A binder for the AMIN domain-containing protein from Kiritimatiellota faces a mixed surface. Nonpolar side chains on strands and loops lie among charged groups and exposed backbone, so the binder must cover the former without leaving the latter short of water or hydrogen-bond partners.

Target sequence: MKYLKTVISLLIAGSAFAEDPKITCEPHELRGLPGEPLQVRVTVETDRVAPIQLRIPAVSNLVLHTVEKIPVRRTEKGHYVQQRIIIWQGIESGQTSITNLSVVFQTLEKPDPKTPTPAKEKGALTLPVPGIEITIDGVKPAEPPKTAEEEK

The starting minibinder has 70 residues and meets the target with two helices and a tail: MEEFKSDEELQEEMEEAIEEYKRIKAILKRLAESGKDKKEYKRLYKEHQRILKRLNEISKELIKRGFKAR

Modelled complex:
Amino acid sequence: MKYLKTVISLLIAGSAFAEDPKITCEPHELRGLPGEPLQVRVTVETDRVAPIQLRIPAVSNLVLHTVEKIPVRRTEKGHYVQQRIIIWQGIESGQTSITNLSVVFQTLEKPDPKTPTPAKEKGALTLPVPGIEITIDGVKPAEPPKTAEEEK
Amino acid sequence: MEEFKSDEELQEEMEEAIEEYKRIKAILKRLAESGKDKKEYKRLYKEHQRILKRLNEISKELIKRGFKAR
């Protein structure tokens, strides 16, 4: 069956990538206390160098603390890997789903002898990052936390 | 460092910080919507950031003492 390659090509028809970019997120489930830094690593692998930008949604119970950029590196197969470390802090206890996180690729136009116009047109490709579940726990124990048997 | 405070004192301080964070956030939201008083906005934004740092410090100490929610 060859339909997978065809479908993938149609999904990214506006990009210069020969293979679809691979986007992963680790972890996709996090748990912490109020104010505790919660870290997620987004990994983007492409078959060519492409600048990326994360589109990080505003979430009412989360404060974006830091986005760290890990420089692009080349794999042994000639692909390129870029990473971003996202750090949030939660405030109130509760559960939050982050489903609108995405990666924006800048499409670079290369000069082409057949094209009379300089690179004035630009395209952008936006791909989703897998969803993330964040749980912020409260710190008010219903009972003293000293019982070792409660750690099962 | 918070190492000299009891577990209850740290928990109480965290709860107070959360309430203060919420109050300041509501004021910041109204100031942003009105577009008035940019100096007060900046001052409260700095206060807001200080509270987040304080929450982080408290949570670190609680984790060190074994307060890890499961």

All structures and binding outcomes here are computed predictions, not measurements. Each mutant is built from, and compared with, the best design so far. Every substitution is in the binder, and target residues are labelled as such.

## Mutant 1

Helix 1 changes methionine 14 to alanine, isoleucine 18 to leucine and lysine 29 to isoleucine; helix 2 changes asparagine 56 to arginine. Met14 touches target Pro34 and Val139, Ile18 target Pro34, and Asn56 target Pro37; Lys29 has no steady partner. Is this predicted to weaken or strengthen the association?

Result: It weakens the predicted association, and no reliable pose emerges. Trimming Met14 may remove useful packing, but the four effects cannot be separated.

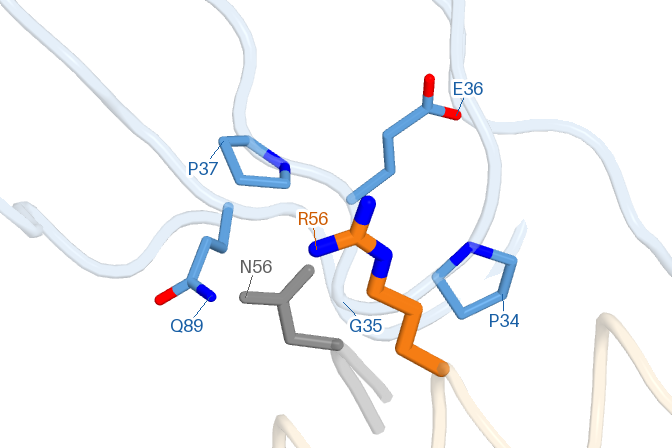
Asparagine 56 to arginine, with the old side chain gray, the new one orange, and target Pro34, Gly35, Glu36, Pro37 and Gln89 blue. The close-ups each come from a single predicted structure, whose polar contacts are dashed; some don't hold up in repeat predictions, and the text doesn't count them.

## Mutant 2

Asn56 rests against target Pro37, Ser59 against target Glu36, Ile63 against target Leu33 and Glu36, and the tail's Ala69 against target Asp137. Might changing asparagine 56 to lysine, serine 59 to asparagine, isoleucine 63 to alanine and alanine 69 to isoleucine be expected to give poorer binding?

Result: Yes, much poorer binding is expected. The binder's placement becomes uncertain; losing Ile63's nonpolar bulk is one possible cause.

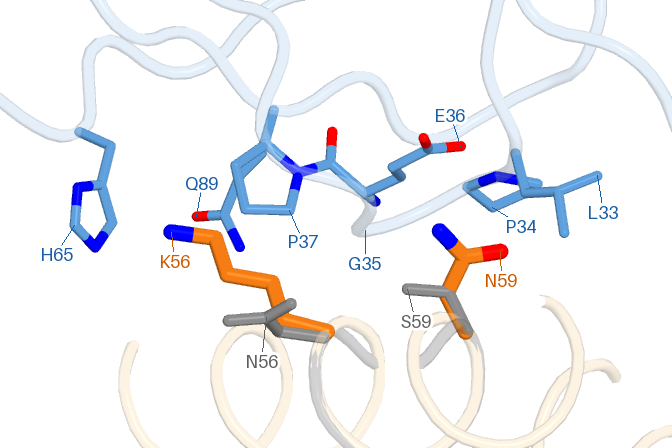
Serine 59 to asparagine and asparagine 56 to lysine, laid onto the earlier pose, near target Glu36 and Pro37.

## Mutant 3

Tyr21, in helix 1, lies against target Val63 and Ile91. What does tyrosine 21 to arginine do to predicted affinity?

Result: It lowers predicted affinity, despite new contacts elsewhere. Arg21 keeps target Ile91 but loses target Val63. A flexible, charged chain probably covers this nonpolar pair less well than a ring.

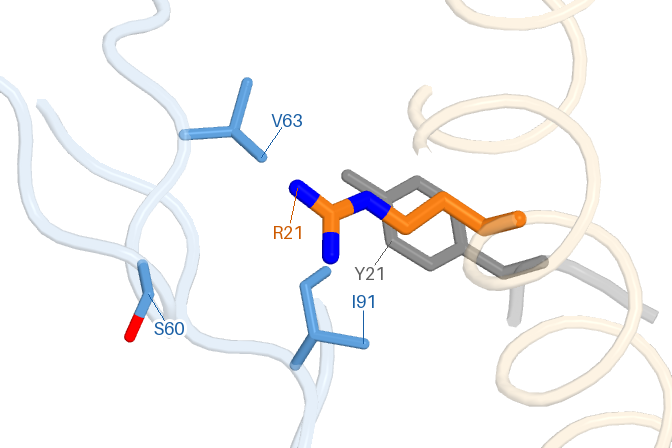
Tyrosine 21 to arginine beside target Ser60, Val63 and Ile91.

## Mutant 4

Leu55, in helix 2, only grazes target Pro34, Gly35 and Ile91. How does leucine 55 to arginine alter recognition of the target?

Result: Predicted recognition worsens sharply, with no dependable pose. A charge is probably costly to bury in this largely nonpolar spot, however light the original contact.

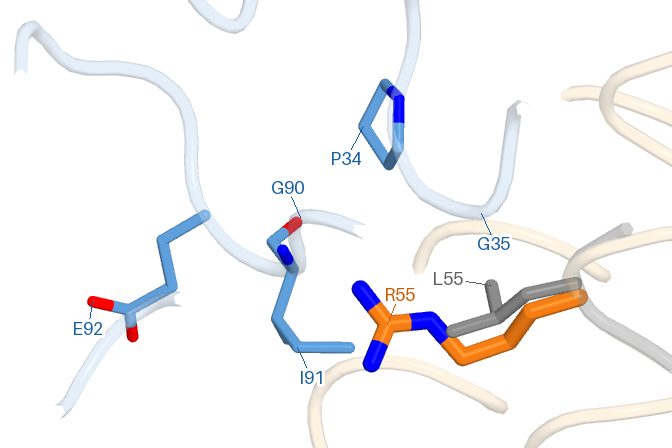
Leucine 55 to arginine, laid onto the earlier pose, near target Pro34, Gly35 and Ile91.

## Mutant 5

Tyrosine 21 to phenylalanine removes the hydroxyl from the ring that meets target Val63 and Ile91. If adopted, would it be worth keeping?

Result: Yes, predicted binding improves, and this becomes the best design so far. Phe21 keeps both partners while the binder shifts. Leu55 settles against target Pro34 and Ile91, Ile18 moves from target Pro34 to Glu92, and Met14 loses its packing. The gain may come from this repositioning.

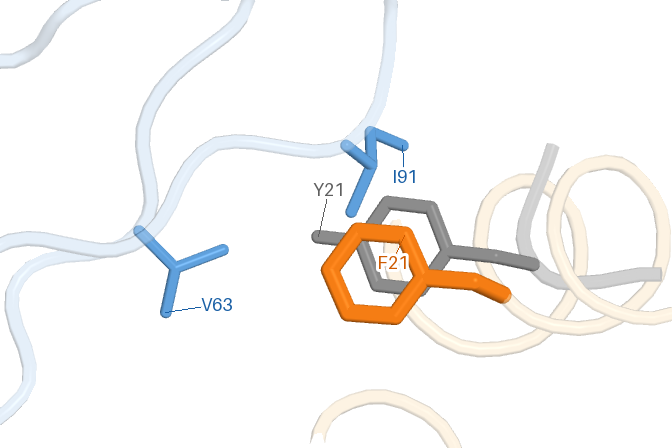
Tyrosine 21 to phenylalanine beside target Val63 and Ile91.

## Mutant 6

Gln49, in helix 2, brushes target Val63, His65 and Gln89. Does glutamine 49 to serine weaken or strengthen the modelled association?

Result: It weakens the modelled association. Ser49 has no steady partner, and the binder shifts, gaining some helix 1 contacts but losing Leu55's packing. Glutamine's longer reach may help hold the pose.

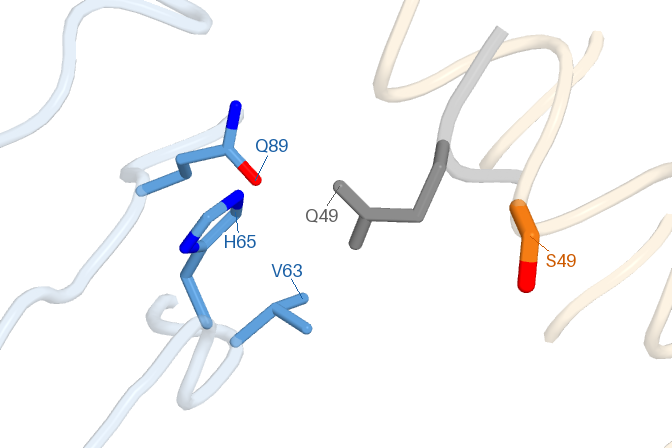
Glutamine 49 to serine near target Val63, His65 and Gln89.

## Mutant 7

This mutant combines lysine 22 to arginine, leucine 55 to isoleucine, asparagine 56 to arginine and alanine 69 to leucine. Lys22 forms a salt bridge with target Glu92, and Leu55 covers target Pro34 and Ile91. Asn56 hydrogen-bonds to target Pro34's backbone, and Ala69 meets target Asp137. Might poorer binding be expected?

Result: Yes, far poorer binding is expected. Without a trustworthy pose, contacts cannot reveal which substitution is responsible.

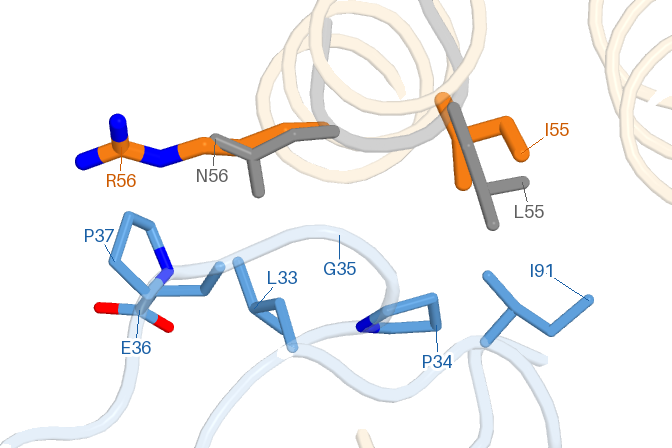
Asparagine 56 to arginine and leucine 55 to isoleucine near target Pro34, Pro37 and Ile91.

## Mutant 8

The substitutions are methionine 14 to tyrosine, glutamate 15 to serine, asparagine 56 to tryptophan and arginine 70 to alanine. Met14 grazes target Val139, Glu15 lacks a steady partner, and Asn56 lies along target Pro34 to Glu36. Arg70 hydrogen-bonds to target Gly138, backbone to backbone, and sits against the similarly charged target Lys140. What do these changes do to predicted affinity?

Result: They raise predicted affinity, and all four are carried forward. Tyr14 covers target Pro34 and Val139 and hydrogen-bonds to that proline's backbone. Trp56 spans target Pro37, His65, Ile87 and Gln89. Ala70 keeps the backbone bond, and Ser15 remains unengaged. As the binder shifts, Lys25 takes over Lys22's salt bridge to target Glu92. Broader aromatic packing and reduced repulsion may both help, though neither is tested alone.

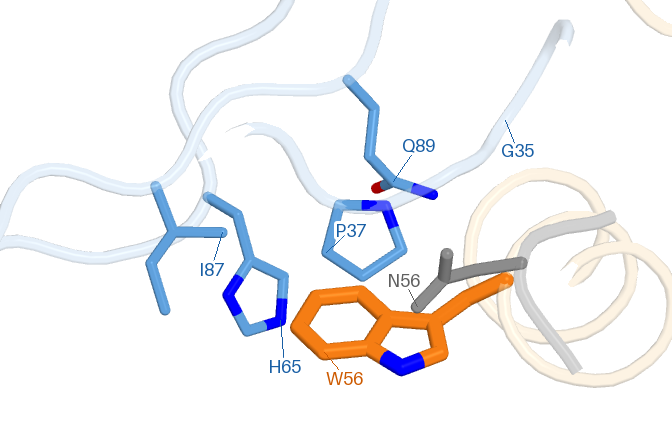
Asparagine 56 to tryptophan, with the old binder laid onto the new pose, near target Pro37, His65, Ile87 and Gln89.

## Mutant 9

Phe21 now touches target Ile91, and Ala69 target Arg31 and Asp137; Lys29 and helix 2's His48 make no steady contact. How do phenylalanine 21 to tyrosine, lysine 29 to glutamine, histidine 48 to arginine and alanine 69 to proline alter recognition?

Result: Predicted recognition improves, and all four are kept. Pro69 lies against target Arg31, Gly32 and Leu33. Tyr21 retains target Ile91, Arg48 skims target Val63, and Gln29 stays free. Proline may stiffen the tail in a useful shape, but the gain belongs to the set and does not show that restoring tyrosine helps.

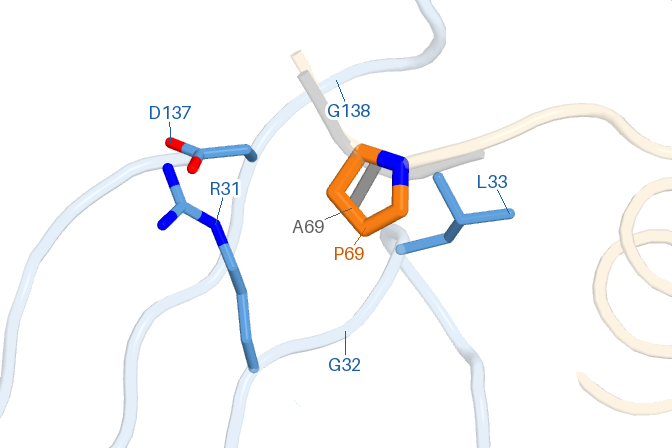
Alanine 69 to proline near target Arg31, Gly32, Leu33 and Asp137.

## Mutant 10

Tyr14 covers target Pro34 and Val139, Leu55 target Ile91, and Trp56 the patch around target Pro37. Lys68 pairs its backbone with target Lys140's. Might tyrosine 14 to isoleucine, leucine 55 to lysine, tryptophan 56 to leucine and lysine 68 to leucine be expected to impair binding?

Result: Yes, much poorer binding is expected, and no convincing arrangement is found. Removing two aromatic side chains and charging position 55 are both plausible causes.

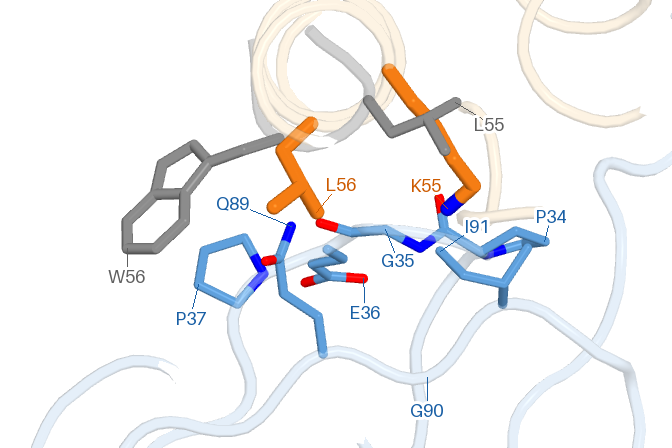
Tryptophan 56 to leucine and leucine 55 to lysine, laid onto the earlier pose, near target Pro37, Gln89 and Ile91.

## Mutant 11

Gln11, in helix 1, just reaches target Val139. What does glutamine 11 to leucine do to predicted affinity?

Result: Nothing meaningful; predicted affinity holds steady, and Gln11 stays. Leu11 makes the same glancing contact, probably too slight to reward a nonpolar side chain.

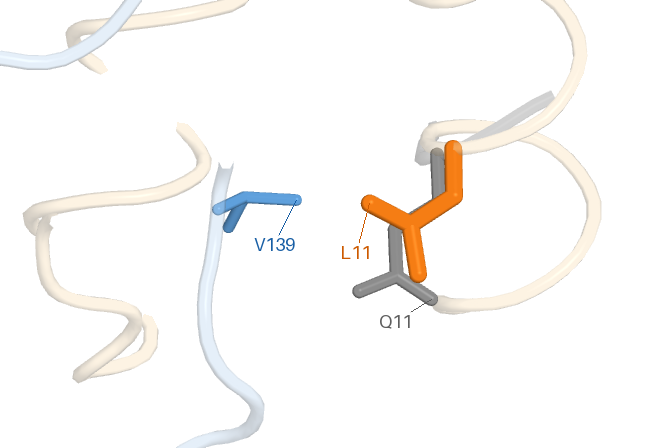
Glutamine 11 to leucine near target Val139.

## Mutant 12

Tyr21 and Leu55 share target Ile91, Lys68 bonds to target Lys140's backbone, and Pro69 covers target Arg31 to Leu33. How do tyrosine 21 to histidine, leucine 55 to valine, lysine 68 to glutamine and proline 69 to isoleucine alter recognition?

Result: Predicted recognition worsens greatly. His21 and Gln68 keep those contacts, but Val55 moves to target Pro34 and Ile69 to target Asp137. In the shifted pose, Tyr14 loses its hydrogen bond and its contact with target Val139. Smaller side chains around target Ile91, or a looser tail, may let the binder slip.

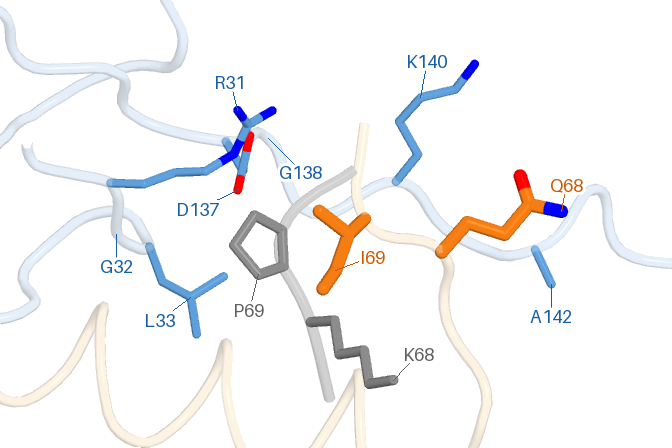
Proline 69 to isoleucine and lysine 68 to glutamine near target Arg31, Asp137, Lys140 and Ala142.

## Mutant 13

This mutant carries lysine 25 to tyrosine, leucine 52 to phenylalanine, serine 59 to proline and isoleucine 63 to leucine. Lys25 engages target Glu92 and target Ser60's backbone, while Leu52 touches target Val63, Gln89 and Ile91. Ser59 hydrogen-bonds to target Glu36's backbone, and Ile63 covers target Leu33 and Glu36. Would the set be worth keeping?

Result: No, predicted binding declines steeply, leaving the pose unresolved. Proline may distort helix 2, phenylalanine may crowd its site, and tyrosine cannot maintain the salt bridge.

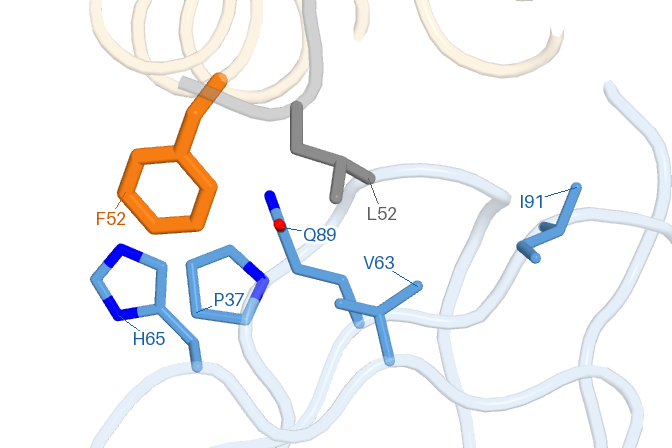
Leucine 52 to phenylalanine near target Val63, Gln89 and Ile91.

## Mutant 14

Leu55 meets target Ile91, Ser59 target Glu36, Lys60 target Pro37, and Ala70 target Gly138's backbone. Do leucine 55 to phenylalanine, serine 59 to glutamine, lysine 60 to asparagine and alanine 70 to isoleucine weaken or strengthen the computed association?

Result: They greatly weaken the computed association, and the binder cannot be placed reliably. Positions 55 and 59 may lack room for larger side chains.

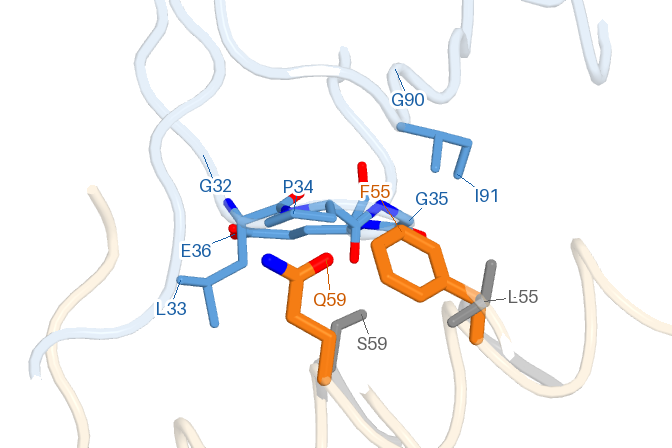
Serine 59 to glutamine and leucine 55 to phenylalanine, laid onto the earlier pose, near target Pro34, Glu36 and Ile91.

## Mutant 15

Lys22 lightly touches target Glu92, as Arg48 does target Val63; Leu55 rests on target Ile91, and Lys68 bonds to target Lys140's backbone. Might lysine 22 to tyrosine, arginine 48 to tyrosine, leucine 55 to isoleucine and lysine 68 to arginine be expected to give poorer binding?

Result: Yes, poorer binding is expected. Each position keeps its partner, with Tyr22 meeting target Glu92 more fully. Lys25 loses its bond to target Ser60, but other hydrogen bonds appear, so the contacts do not clearly explain the decline.

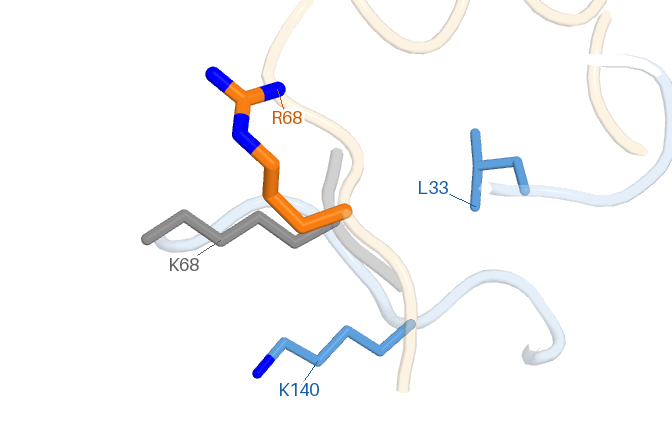
Lysine 68 to arginine near target Leu33 and Lys140.

## Mutant 16

Lys60, in helix 2, leans on target Pro37. What does lysine 60 to glutamate do to predicted affinity?

Result: Nothing meaningful; predicted affinity is about the same, and Lys60 stays. Glu60 only skims target Pro37, suggesting that neither this contact nor the charge matters much.

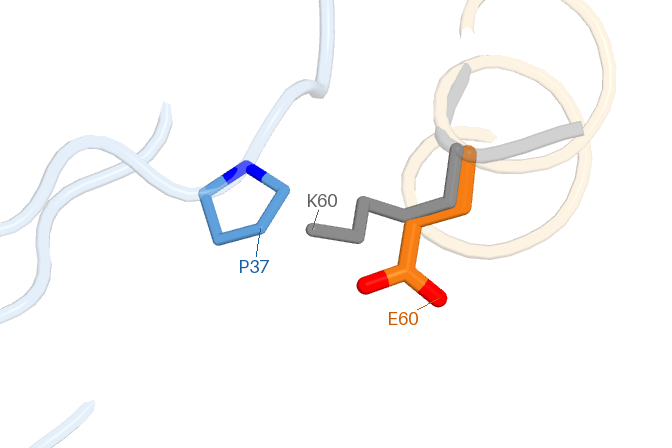
Lysine 60 to glutamate beside target Pro37.

## What this target wants

The best design overall is mutant 9, predicted to bind far better than the start. It differs by Tyr14, Ser15, Gln29, Arg48, Trp56, Pro69 and Ala70.

Final sequence: MEEFKSDEELQEEYSEAIEEYKRIKAILQRLAESGKDKKEYKRLYKERQRILKRLWEISKELIKRGFKPA

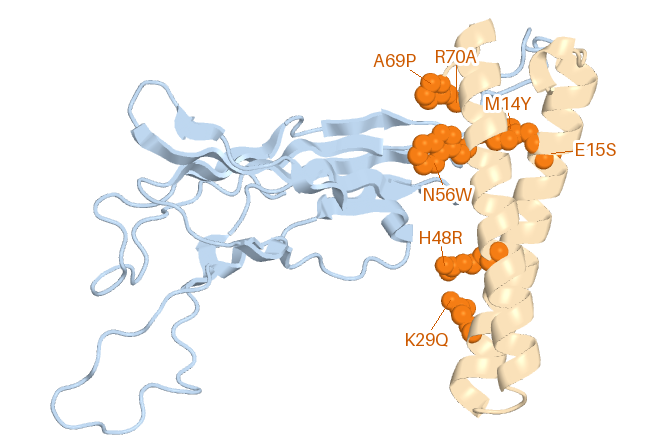
The final complex, with the target pale blue, the binder pale orange and side chains that differ from the start as orange spheres.

The predictions favor nonpolar cover over target Pro34, Val63 and Ile91, supplied by Ile18, Leu52, Leu55 and phenylalanine or tyrosine at binder position 21. They also favor Tyr14 by target Pro34, Trp56 across target Pro37 and the nearby strands, and a Pro69 and Ala70 tail, although these arrive only in combinations.

Polar contacts complete the favored interface: Lys25 pairs with target Glu92, while Ser59 and the tail's backbone hydrogen-bond to target backbone. Binder positions 11 and 60 tolerate the single substitutions tried.

The predictions disfavor arginine at binder position 21 or 55 and shortening Gln49 to serine. Every mutant that replaces Leu55 or Ser59, or puts a positive charge at 56, also fares worse, so those changes look best avoided, even though most of that evidence comes from combined substitutions.